The target was the bacterial Coenzyme Q-binding protein COQ10 START domain-containing protein.

Target sequence: MVHTLVQKQWLPLSVNQAWQFFATPANLNEITPADMVFEIVSEVPEKMFPGLMIFYVIRPFLNIPLKWRTEITQVKEEVFFIDEQRKGPYKLWHHEHHFEAQDGGVLMTDILHYDIGKSVLGWLAGKWFVHQKVKQIFAFRRQKLEVLFPSAAV

Starting minibinder sequence: SEYEEELERVKAEARALLAEIERIRRDPGSTDEEFEEFVRRLREAADRFNALPEDDPELTQLIIGTMYLLSQEQAARERRRQ

All structures and effects on binding described here were computed, not measured.

The first mutant combined N50->F in the binder's second helix with Y68->F in its third. N50 had hydrogen-bonded to the backbone of target P65 and K67 and rested against L66 and K67, while Y68 had touched target F61. The pair was predicted to bind far more weakly than the starting design, which remained the baseline. No reliable pose emerged. Phenylalanine cannot make the asparagine's side-chain hydrogen bonds, a plausible cause, although neither substitution was tested alone.

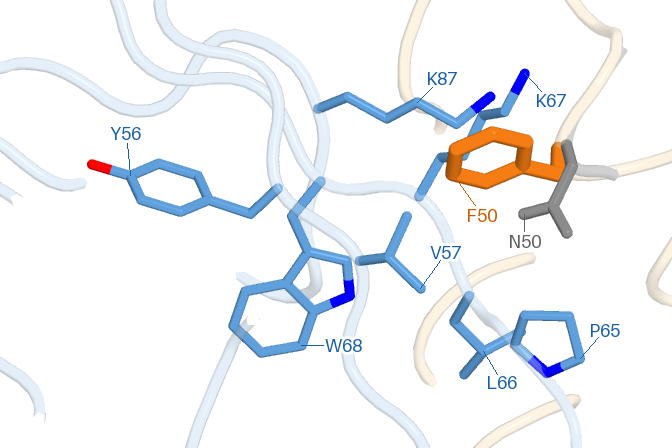
N50->F overlaid on the baseline pose near target P65, L66 and K67, with the old side chain gray, the new one orange and target residues blue. Only one of the repeated predictions is pictured each time, with dashes for its possible hydrogen bonds; some don't hold up in repeat predictions, and the text doesn't count them.

R43->F replaced a second-helix arginine that hydrogen-bonded to the backbone of target L62 and lay against target I64. This was a much poorer predicted binder, with no dependable placement on the target. The ring may have been a poor substitute for a flexible, polar side chain beside this loop.

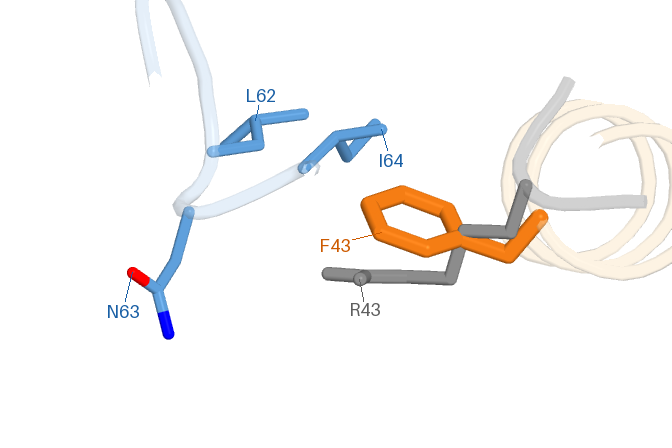
R43->F overlaid on the baseline pose beside target L62, N63 and I64.

R43->W put a larger ring in place of the same arginine, next to target L62 and I64. It too was predicted to bind far more weakly, and its pose was uncertain. Taken together, the two mutants suggested that aromatic surface could not replace the arginine's reach, charge or flexibility.

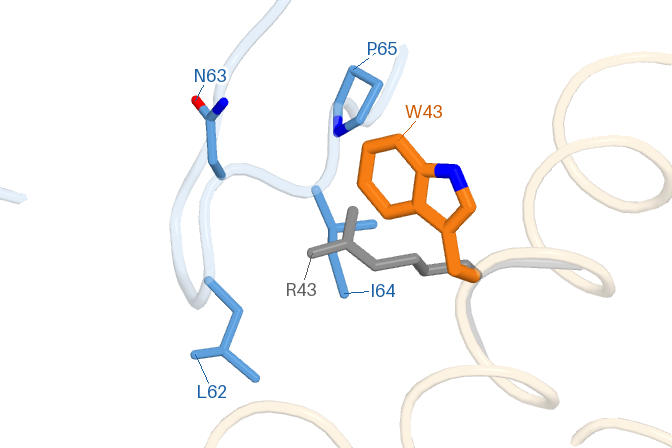
R43->W overlaid on the baseline pose beside target L62 through P65.

N50->Q lengthened the amide that bonded to target P65 and K67, and the accompanying M67->G removed a third-helix side chain nestled among target P60, F61, I64 and L66. The result was a poorer predicted binder without a well-defined pose. A misplaced amide, lost hydrophobic packing or a helix loosened by glycine could each have contributed.

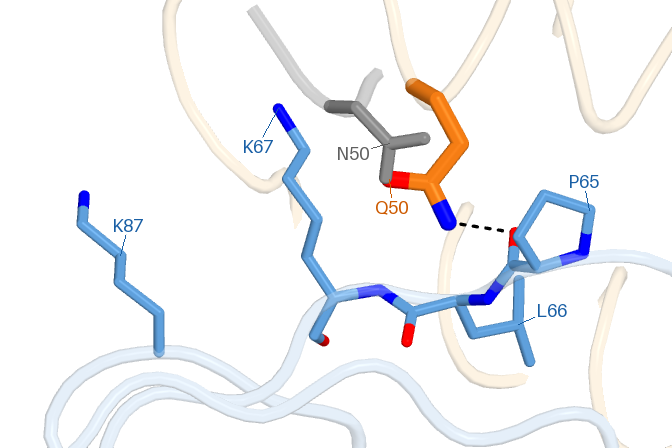
N50->Q with target P65, L66, K67 and K87.

F49->Y added a hydroxyl to a second-helix residue that touched target L66 and K87 and bonded to K87 through its own backbone. Predicted binding was essentially unchanged, and the substitution was not kept. The tyrosine only grazed target K67, and binder L52 lost its backbone bond to target K87. Gains elsewhere, including binder A46 against target P65 and binder Y68 against target A125, may have offset those losses.

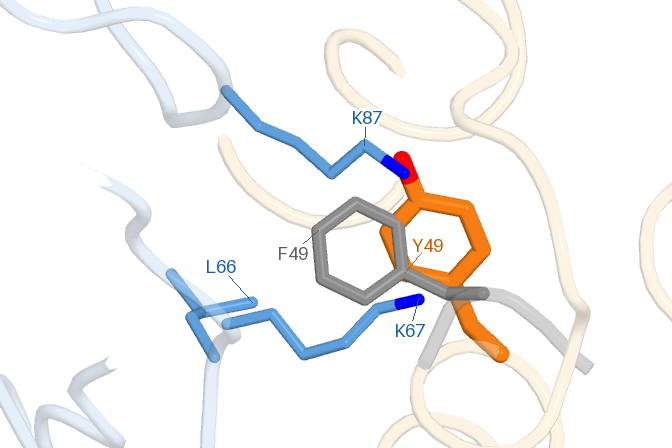
F49->Y with target L66, K67 and K87.

In the loop between the binder's second and third helices, D55->N neutralized a residue that lay along target R86 and K87 and hydrogen-bonded to the backbone of G88. This mutant was predicted to bind more tightly and became the baseline. Asparagine made the same contacts, so they did not explain the gain. One possibility is that a neutral amide was cheaper to withdraw from water than a carboxylate, even near two basic residues.

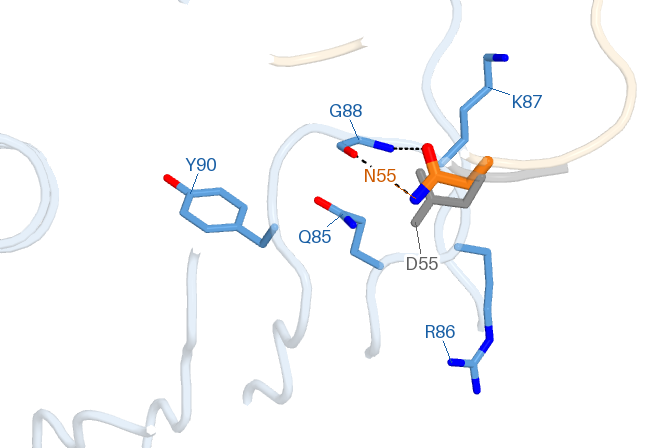
D55->N with target R86, K87 and G88.

On that baseline, L62->Y exchanged a third-helix leucine that touched target V120. Predicted binding stayed about level, and leucine was retained. The tyrosine met the same valine, so its extra size and hydroxyl apparently added nothing useful.

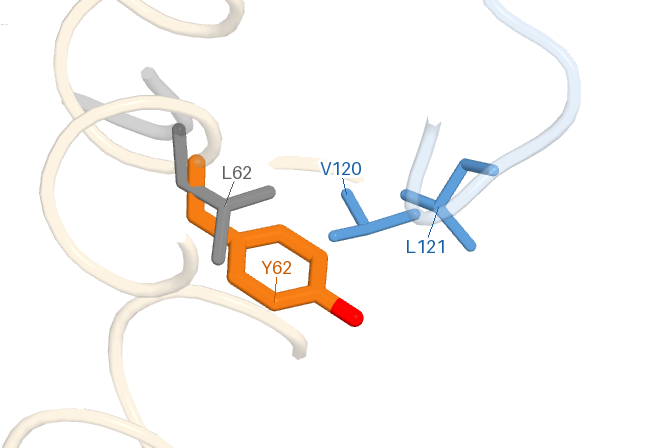
Binder L62->Y with target V120 and L121.

A46->D introduced a charge in the second helix, where alanine had only brushed target I64, P65 and L66. The mutant was predicted to bind much more weakly and could not be placed with confidence. There was probably little room for a carboxylate against this nonpolar stretch, and nothing to compensate for its lost water. A residue with few contacts can still be tightly constrained.

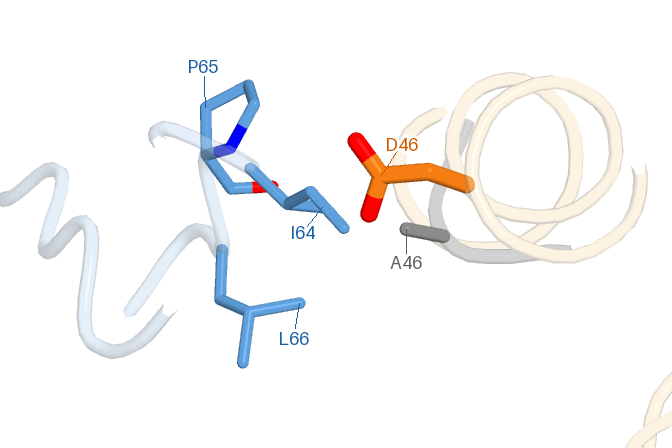
A46->D overlaid on the baseline pose near target I64, P65 and L66.

M67->Y changed the methionine seated among target P60, F61, I64 and L66. A far poorer predicted binder resulted. Tyrosine reached the same residues, but neighboring binder Y68 lost contact with target F61. That loss hardly accounted for so large an effect; perhaps a rigid ring with a polar tip fitted the hydrophobic patch less well than a pliable methionine.

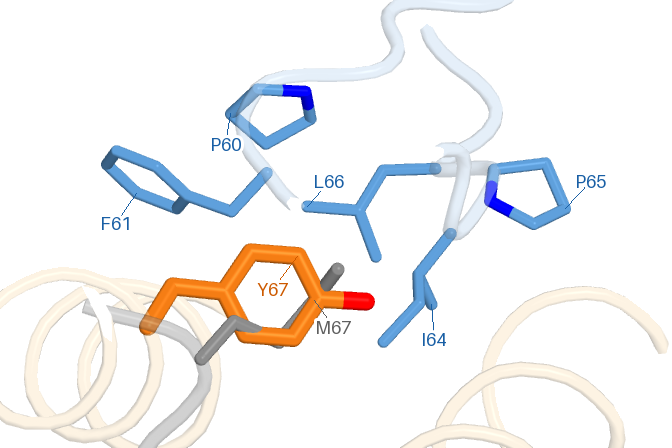
M67->Y with target P60, F61, I64 and L66.

In the binder's first helix, E22->L replaced a glutamate that skimmed target W123. It made no appreciable difference to predicted binding and was not carried forward. Leucine found no lasting contact, suggesting that the position lay too far out to use the tryptophan's surface.

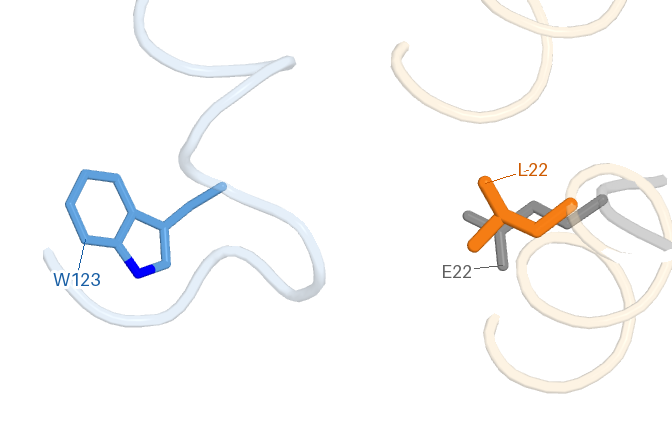
E22->L with target W123.

N50->Y, made alone, replaced the asparagine bonded to the backbone of target P65 and K67. This mutant was predicted to bind far more weakly. Tyrosine still lay against target L66 and K67, and its backbone bonded to K87, but the asparagine's hydrogen bonds were gone and binder F49 lost its hold on target L66 and K87. Every mutant altering N50 had fared worse, consistent with a need for a short amide that matched the target backbone.

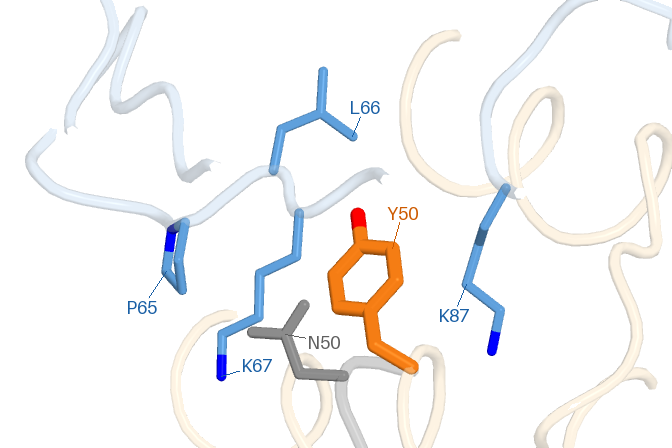
N50->Y with target P65, L66, K67 and K87.

T60->L and Q61->T were made together in the third helix. T60 had bonded to the backbone of target G88 and touched P89; Q61 had bonded to the backbone of target P89 and I116 and touched V120. The double mutant was a poorer predicted binder. Leucine lay against target P89 and Y90, while the new threonine bonded to the backbone of target K118 and touched S119. Binder N55, P57 and L62 each lost packing. The new contacts seemingly did not repay the original hydrogen bonds, though the cost could not be assigned to either substitution.

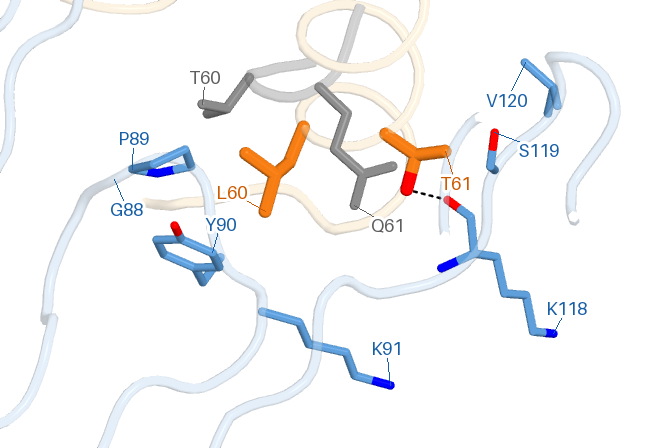
T60->L and Q61->T with target G88, P89, Y90, K118 and S119.

N55->Y altered the loop residue that lay along target R86 and K87 and bonded to G88. It was predicted to bind more weakly than the baseline. Tyrosine shifted to target Y90 and K91, bonding to the backbone of Y90, while binder P57 lost contact with that residue and binder T60 lost its bond to target G88. The ring probably disturbed neighbors that a compact side chain left in place.

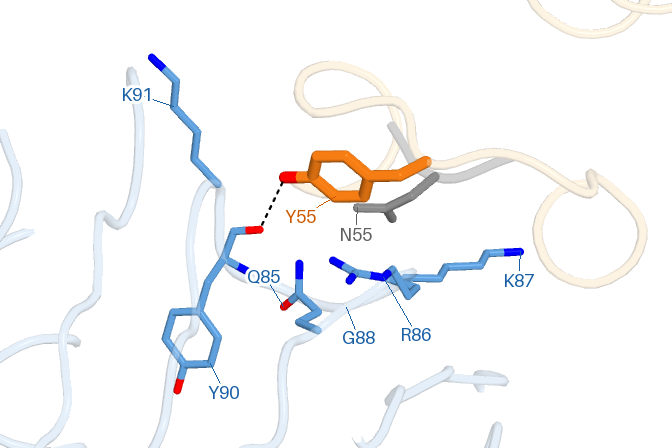
N55->Y with target R86, K87, G88, Y90 and K91.

E22->V put a branched nonpolar residue in place of the glutamate at the fringe of target W123. Predicted binding was again about the same, so the baseline stood. Like leucine, valine made no persistent contact, and binder E58 lost its contact with target V120 at no evident cost.

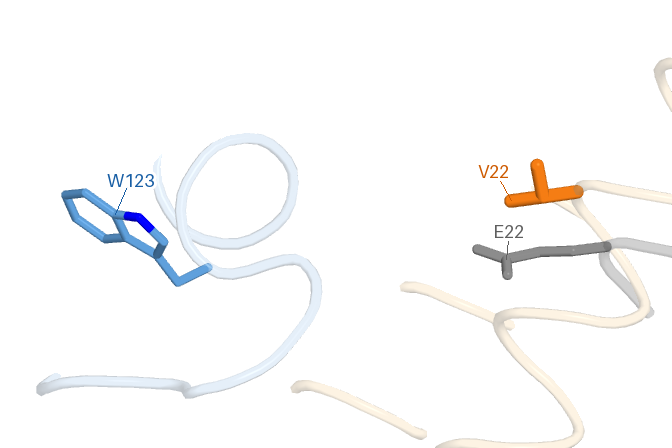
E22->V with target W123.

L70->G removed a third-helix side chain that rested on target L62. The mutant was a better predicted binder and became the baseline, with N55 retained. Glycine scarcely reached target L62, but binder R43 gained a bond to the backbone of target N63, and binder F49 and T60 both met target W68. Removing bulk may have let the helices settle more favorably against the target, outweighing glycine's usual cost in a helix.

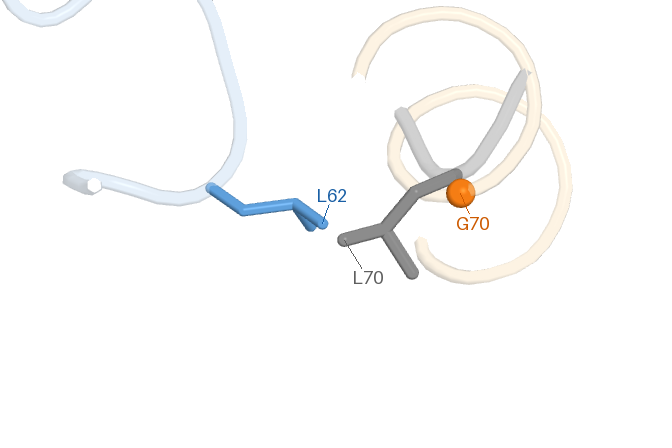
L70->G with target L62.

F49->L was paired with Y68->R. In the baseline, F49 touched target L66, W68 and K87, and Y68 touched target F61. Together the substitutions were predicted to make the design bind more tightly, and both were carried forward. L49 kept only the bond from its backbone to target K87, whereas R68 reached target F129 as well as F61. Binder L62 gained contact with target L121, although some contacts disappeared, including the bond from binder R43 to target L62. Arginine can lie favorably against aromatic rings, which might explain the gain, but neither substitution was isolated.

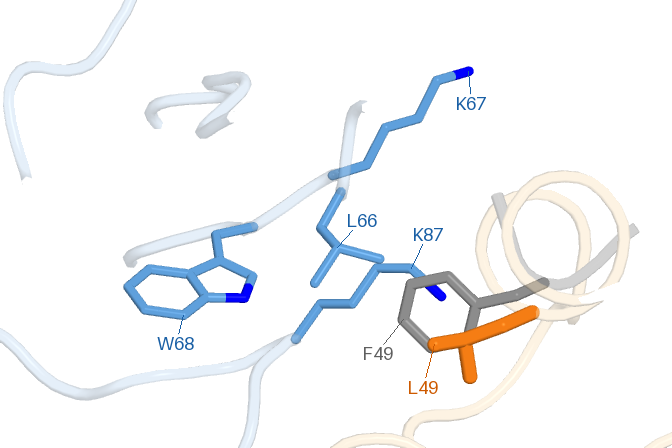
F49->L with target L66, K67, W68 and K87.

V39->W enlarged a second-helix residue that made only glancing contact with target L62. This gave a poorer predicted binder, and valine stayed. Tryptophan pressed against target L62 and I64, but binder L42 and S71 lost their contacts with that loop, and binder L62 parted from target L121. The ring appeared to displace existing packing more than add to it.

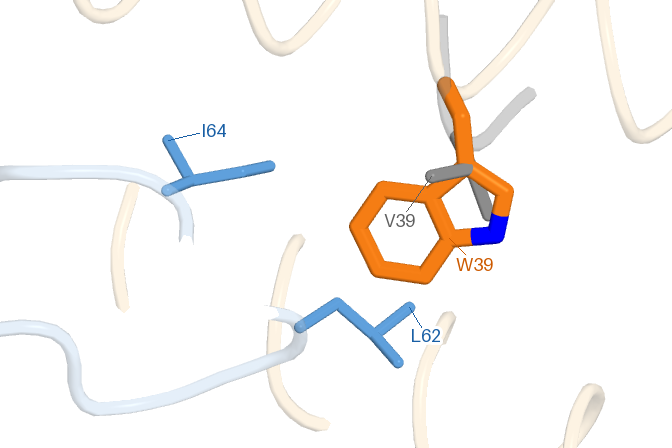
V39->W with target L62 and I64.

The best design overall carried D55->N, L70->G, F49->L and Y68->R, and was predicted to bind far more tightly than the start, with a confidently modelled interface.

Final sequence: SEYEEELERVKAEARALLAEIERIRRDPGSTDEEFEEFVRRLREAADRLNALPENDPELTQLIIGTMRLGSQEQAARERRRQ

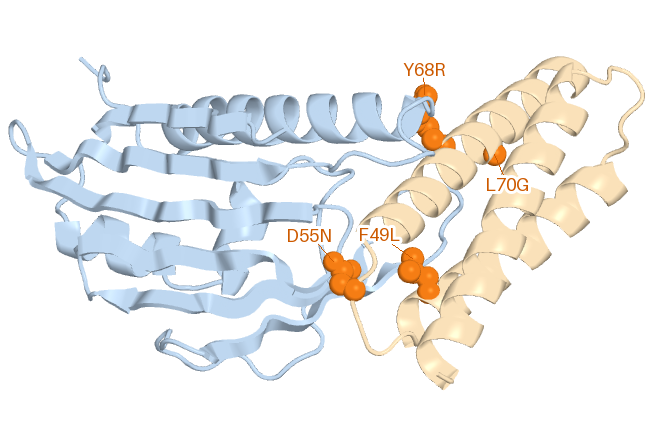
The final complex, with the target pale blue, the binder pale orange and side chains that differ from the start shown as orange spheres.

The predictions favored a binder that met this target's exposed backbone with well-fitted polar side chains: arginine at 43 for the target loop around N63, asparagine at 50 for target P65 and K67, and a compact, neutral asparagine at 55 for target G88. Binder T60 and Q61, beside target P89, were best retained on the evidence of one paired change. The target's hydrophobic patch of F61, I64 and L66 favored flexible methionine at binder position 67, with little bulk nearby: valine at 39, alanine at 46 and glycine at 70. Leucine at 49 and arginine at 68, the latter against target F61 and F129, were favored as a pair. The substitutions tried at binder positions 22 and 62 offered no predicted gain, and the predictions argued against a carboxylate at 46 and against aromatic rings at 39, 43, 50, 55 and 67.